The target was methylmalonyl-CoA mutase.

Target sequence: MNAAVKPRILIGKPGLDGHDRGAKYVAQILRDAGFEVIYTGIRRSPEQIVDTAVQEDVAAIGLSLLSGAHLALFTRVLELLHDRGADDIVVFGGGTIPPKDIPRLKEMGVAEVFTPGTPARQIVAAIDDCLLHHSVM

Starting minibinder sequence: PSRLERLARSLLADLRAGNISNAEFDRRFQEIEDESERIVADPELYERMEDTMYKLAIILLEMMKEYENQ

Structure prediction before any mutation:
Amino acid sequence: MNAAVKPRILIGKPGLDGHDRGAKYVAQILRDAGFEVIYTGIRRSPEQIVDTAVQEDVAAIGLSLLSGAHLALFTRVLELLHDRGADDIVVFGGGTIPPKDIPRLKEMGVAEVFTPGTPARQIVAAIDDCLLHHSVM
Amino acid sequence: PSRLERLARSLLADLRAGNISNAEFDRRFQEIEDESERIVADPELYERMEDTMYKLAIILLEMMKEYENQ
């Protein structure tokens, strides 16, 4: 399915702060790897992020997390995707997430969580794997 | 309620009332974000404050929605 052209990924920062270089960095890594990347910018609500993701028919949503909001944020995004019948969209995240919460996020349906130290090639490989396994399933 | 929770509730109230400039909102939001990051980065502190952080997250989601309406 994705032999020649990598799919479209939406990267969102659902927060109100004016700065998150991590989200832009991940967006650039994915673009360099051949993904079509939509970056929503700052100050987008979970509702706006999901609306855009469905409208643009993305394969995945990446969320750059507001510190401490990870459980509530992912819950809201997954709930909205379910409500729209878009559970096939892969959700992943990055940021400072307490290690004890990572298994909880994965139980909820988050495919991958990256930390600030994750190498670029490892991020790309993990996302490729998630999209391949998701399309087979 | 914790200091962080009070800061967030106060900021939300001022946003709803229309009594705050964008610059003042950004400054106060950044204060909340900085403290949240400090707490999340400290495993022992996060463990003690987990419920507070979840409540804070709900308030912050309400702020994002309110900010869109401004």

All structures and changes in binding were computed, not measured.

The first step made E33P and E37Y in the starting design, the initial template, and the predicted grip on the target neither tightened nor loosened. In the binder's second helix, Pro33 kept the packing on target Leu66 and removed a negative charge near target Asp17. Tyr37 lay against target Thr96, whereas Glu37 had touched Ser67. Any relief of repulsion may have been offset by proline's poor fit in a helix. Neither edit was kept.

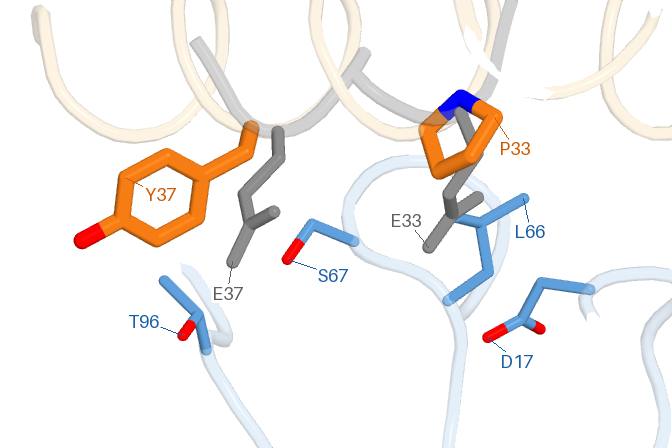
E33P and E37Y, with old side chains in gray, new ones in orange, and target Asp17, Leu66, Ser67 and Thr96 in blue. Only one of the repeated predictions is pictured each time, with dashes for its possible hydrogen bonds; some don't hold up in repeat predictions, and the text doesn't count them.

V40K with L60K was likely a severe setback for predicted binding, and the template stood. Binder Val40 had rested on target Ser67, Thr96 and Pro98, and Leu60, in the binder's third helix, on target Leu66. The variant could not be placed reliably on the target. Burying charged lysines in these largely nonpolar contacts was probably costly.

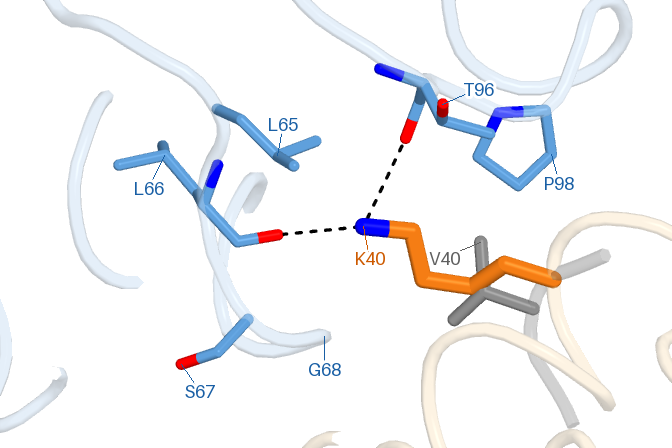
V40K among target Leu66, Ser67, Thr96 and Pro98.

The computed outcome of V40E and Y67R for engagement of the target was a large loss, and both were dropped. Binder Tyr67 had leaned on target Leu16 and Arg43 and hydrogen-bonded to the latter. No dependable complex emerged, but the edits would have put a charge at the valine's packing site and an arginine beside the target's own.

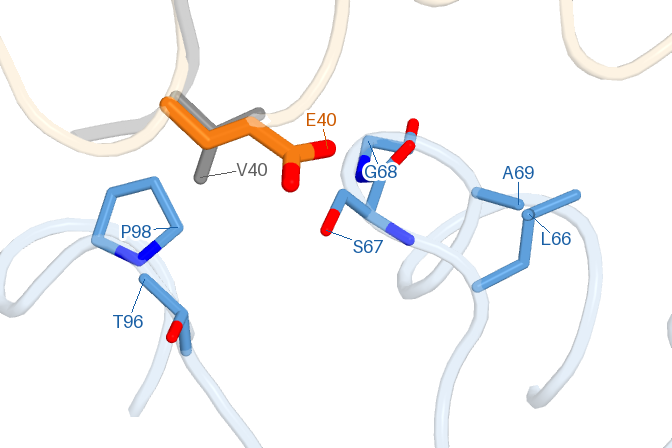
V40E laid onto the earlier design's pose, with target Leu66, Ser67, Thr96 and Pro98.

Once F29A, E33A and E47Q were made, the modelled interaction was strengthened. Binder Ala29 retained target Leu16 but gave up the phenylalanine's contacts with Asp17 and Leu66. Binder Ala33 touched all of these without repelling Asp17. Binder Gln47 lost the salt bridge to target Lys100.

Nearby, binder Gln30 gained hydrogen bonds to target Asp17 and the Gly18 backbone, and binder Phe25 shifted from target Leu16 to Arg43. Less bulk and charge may have let the second helix settle against the Asp17 loop, though no single edit could be credited. The variant became the template.

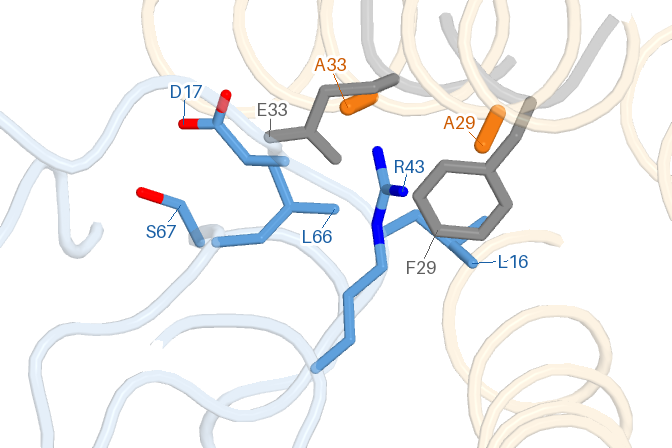
E33A and F29A beside target Leu16, Asp17, Arg43 and Leu66.

With V40E and Y46Q, the predicted grip loosened sharply, and the template was retained. Binder Val40 had touched target Ser67 and Pro98, while Tyr46, early in the binder's third helix, had lain on target Pro98 and Lys100 and hydrogen-bonded to Asp101. The variant's position was uncertain. Glutamate presumably suited the valine's site poorly, and glutamine lacked a ring to cover the proline.

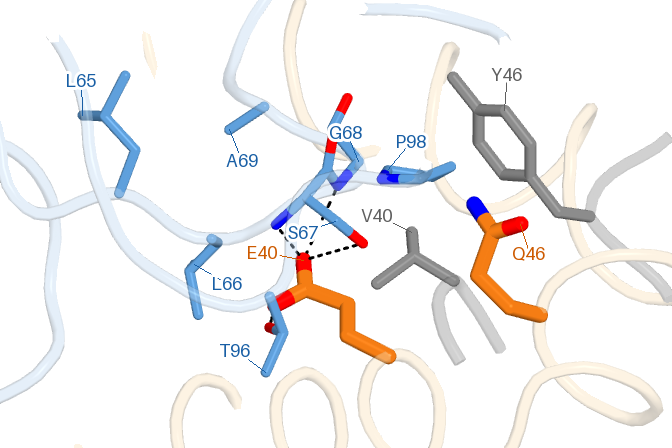
V40E and Y46Q with target Ser67, Gly68, Thr96 and Pro98.

M53N with M64D was, by prediction, a major setback and was discarded. In the third helix, binder Met53 had covered target Gly68, and binder Met64 had fitted among target Gly15, Leu16, Arg43 and Ser45. No trustworthy arrangement was found for the variant. Short polar side chains probably could not fill the space of the flexible methionines, even with an arginine near the new aspartate.

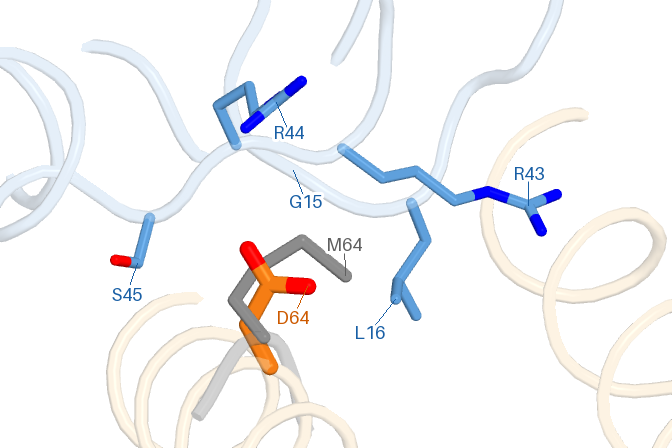
M64D beside target Gly15, Leu16, Arg43 and Ser45.

For Y46M and E68M, the expected outcome for engagement was a heavy loss, so neither went forward. The edits removed the binder's Tyr46 ring and its bond to target Asp101, along with the Glu68 side chain that had bonded to target Ser45 and touched Gln48. The new contacts could not be established, but methionine would be a poor substitute in either hydrogen bond.

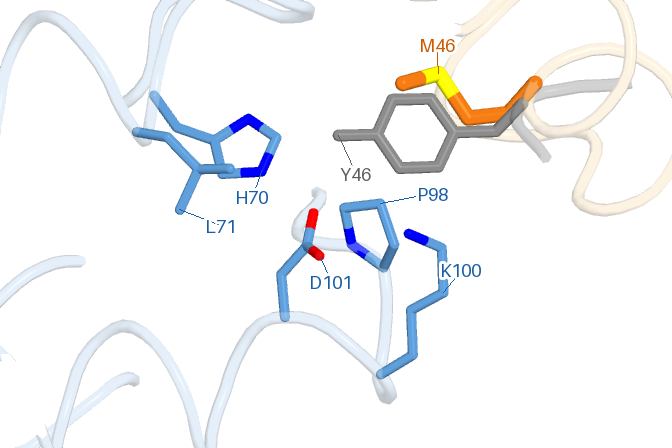
Y46M with target Leu71, Pro98, Lys100 and Asp101.

Once Y54H and E68N were made, the predicted interaction was stronger, and both joined the template. Binder Tyr54 had touched target Leu71 and Ala72 in the starting design, but by this step it had no lasting contact, and neither did His54. Near the binder's C-terminus, Asn68 exchanged the bond to target Ser45 for hydrogen bonds to the Arg43 backbone and Gln48, which it still touched. An amide can donate as well as accept hydrogen bonds, a plausible reason for the gain, although the edits were not separated.

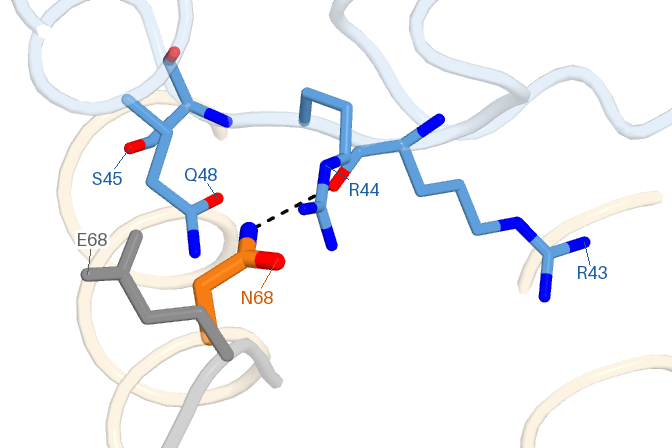
E68N beside target Arg43, Arg44, Ser45 and Gln48.

The modelled grip of the F25L, E37I and Y46F variant loosened greatly, and it was set aside. In the template, binder Phe25 had rested on target Arg43, while binder Glu37 and Tyr46 had hydrogen-bonded to target Thr96 and Asp101, respectively. The variant found no convincing fit. Neither isoleucine nor phenylalanine could supply those bonds, but the loss of the ring at position 25 may also have mattered.

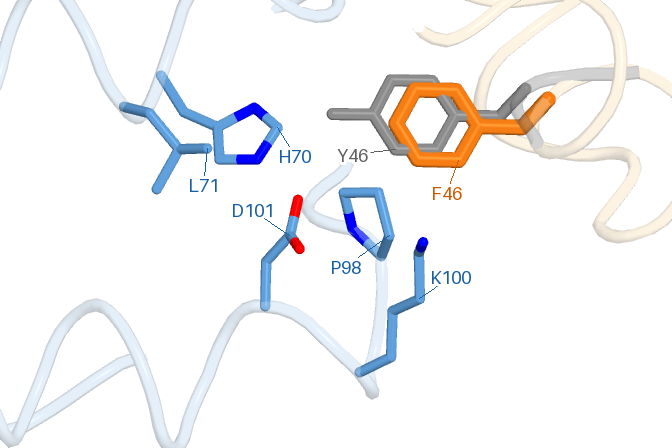
Y46F with target Leu71, Pro98, Lys100 and Asp101.

E37S with Y46G was likely a large setback for computed binding and was not adopted. Binder Ser37 lost the bond to target Thr96 and only grazed Leu66 and Ser67. Binder Gly46 had no side chain to offer target Pro98, Lys100 or Asp101, and it may also have made the helix less stable. A new contact between binder Leu60 and target Gly15 did not compensate.

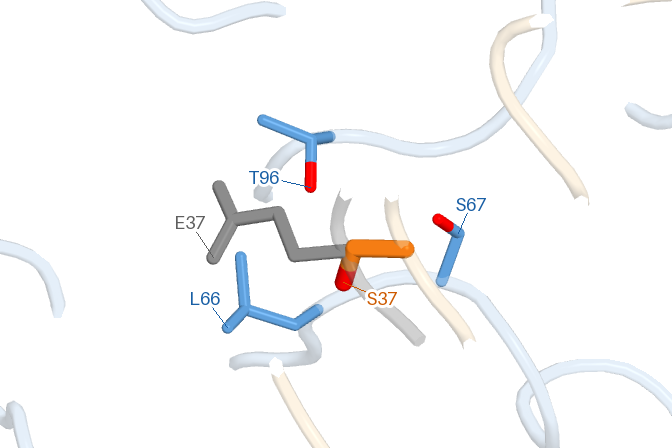
E37S near target Leu66, Ser67 and Thr96.

The predicted result of Q30R, S36H and E37M for engagement was a steep loss, leaving the template unchanged. Binder Gln30 had hydrogen-bonded to target Asp17, His19 and the Gly18 backbone, whereas Arg30 merely brushed target Arg43. Binder His36 met target Leu66 and bonded to the Ser67 backbone, and binder Met37 traded the bond to target Thr96 for packing on Leu66.

Further along, binder Val40 left target Thr96 and Pro98, and binder Tyr46 moved from target Lys100 toward Ser67 and Gly68. The new contacts apparently could not repay the lost polar bonds and altered seating.

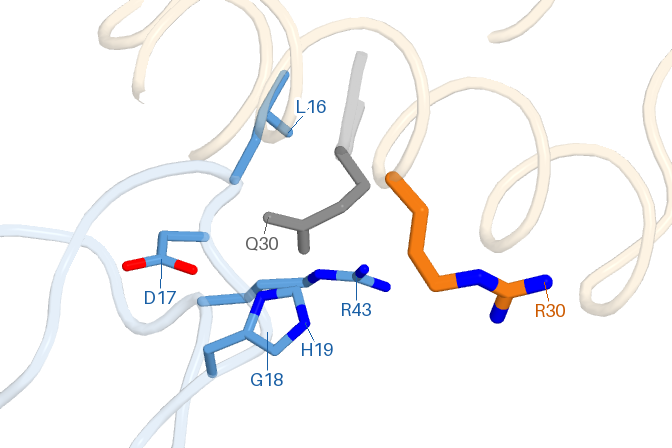
Q30R with target Asp17, Gly18, His19 and Arg43.

Once E37W and Y67K were made, the computed interaction was undermined, and the pair was dropped. Binder Trp37 still hydrogen-bonded to target Thr96 and lay against it and Leu66. Binder Lys67, however, lost the tyrosine's packing on target Arg43, possibly through charge repulsion. Binder Phe25 and Asn68 also let go of that arginine, although binder Asp26 and Gln30 gained contacts with it. This pointed toward position 67 without clearing the tryptophan.

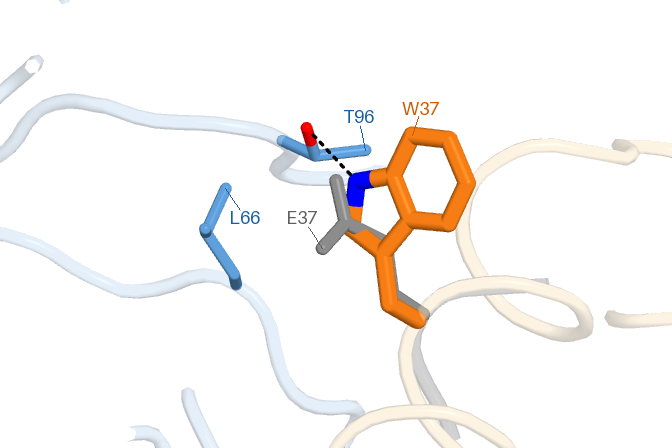
E37W beside target Leu66 and Thr96.

The predicted grip of the R16E and I58P variant tightened, and it became the template. Neither binder position 16, in the first helix, nor 58, in the third, made a persistent target contact before or after. The contacts did not explain the gain, which gave no general license to put proline in a helix.

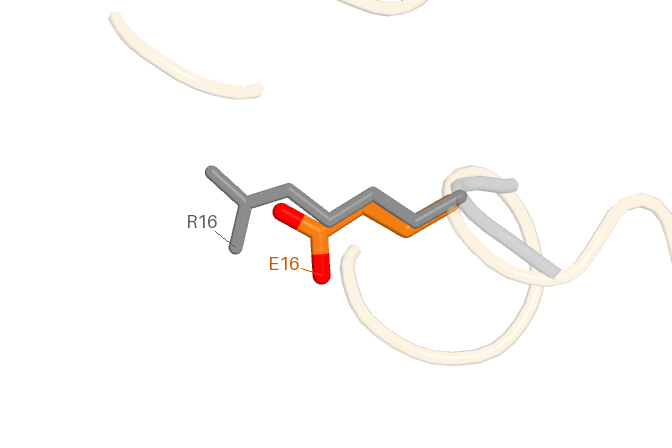
R16E, with no target residue close enough to be drawn.

D26I with K65Q was expected to be a serious setback and was not kept. Binder Asp26 had formed a salt bridge with target Arg43, whereas binder Lys65 had only skimmed target Glu47. The variant could not be positioned with any certainty. Losing the salt bridge seemed the likelier cause, though it was not tested alone.

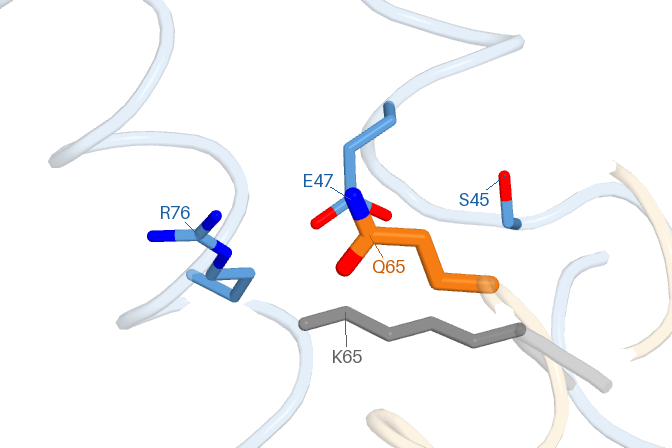
K65Q near target Ser45, Glu47 and Arg76.

The modelled outcome of E37K and N68S for engagement was a loss, and the template stood. Binder Glu37 had contacted target Leu66 and bonded to Thr96, but Lys37 scarcely reached the leucine. Binder Ser68 still touched target Gln48 but lacked the asparagine's hydrogen bonds, perhaps because it was too short. Binder Phe25 also slipped off target Arg43.

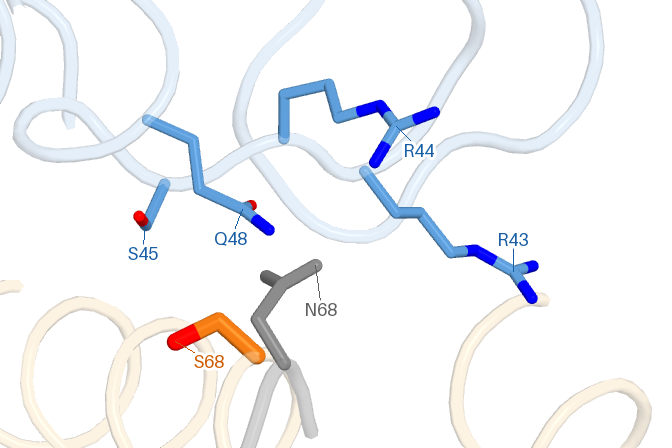
N68S beside target Arg43, Ser45 and Gln48.

Once A33L and M63V were made, the predicted interaction was badly undermined, and neither was retained. Binder Leu33 kept target Leu16 and Asp17 and added Leu66, while binder Val63 touched target Leu16 as the methionine had. Binder Gln47 and Leu60 gained contacts too, but binder Gln30 lost its bonds to target Asp17 and Gly18 and its packing on His19. The larger leucine may have propped the helix away from this loop, although the valine could have contributed.

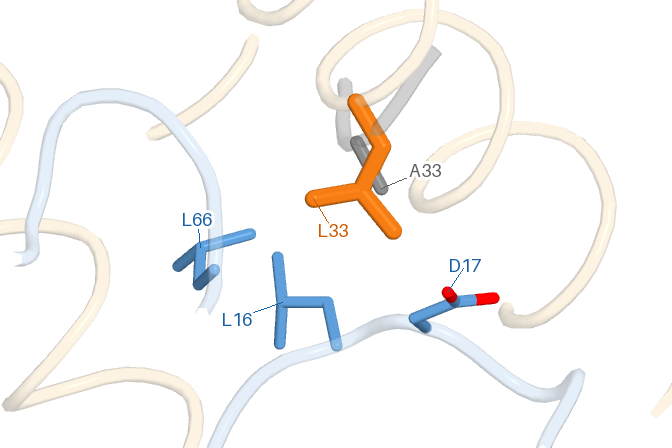
A33L among target Leu16, Asp17 and Leu66.

The best design carried R16E, F29A, E33A, E47Q, Y54H, I58P and E68N. It was predicted to bind far better than the starting design, and its interface was modelled with confidence.

Final sequence: PSRLERLARSLLADLEAGNISNAEFDRRAQEIADESERIVADPELYQRMEDTMHKLAPILLEMMKEYNNQ

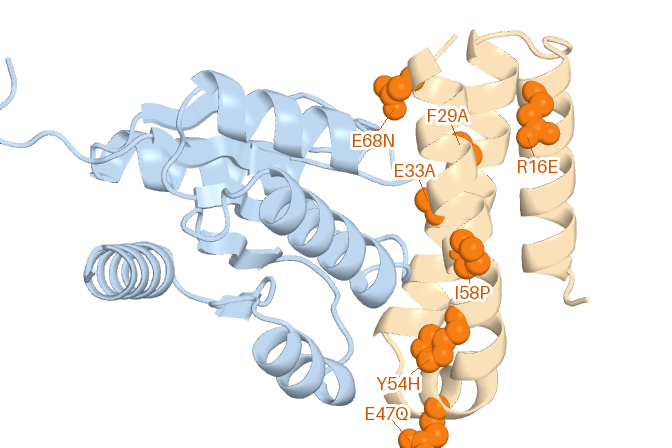
The whole final complex, with the target in pale blue, the binder in pale orange and side chains that differ from the start as orange spheres.

The predictions favored a binder that combined nonpolar packing on the target's loops with well-placed hydrogen bonds, though every preference was inferred from combined edits. On the second helix, they favored small residues at 29 and 33 against target Leu16, with Gln30 free to bond to target Asp17, Gly18 and His19. They also favored an acid at 26 facing target Arg43, a side chain at 37 able to reach and bond to target Thr96, and a compact hydrophobe at 40 against target Pro98.

On the third helix, they favored tyrosine at 46 for target Pro98 and Asp101, and nonpolar side chains at 53, 60 and 64 over target Gly68, Leu16 and Gly15. Around target Arg43, they favored aromatic rings at binder positions 25 and 67, and an amide at 68 that also reached target Gln48. They argued against charge at the nonpolar binder positions 40, 60 and 64, basic residues at 67, replacement of Tyr46, and added packing that came at the expense of Gln30's hydrogen bonds.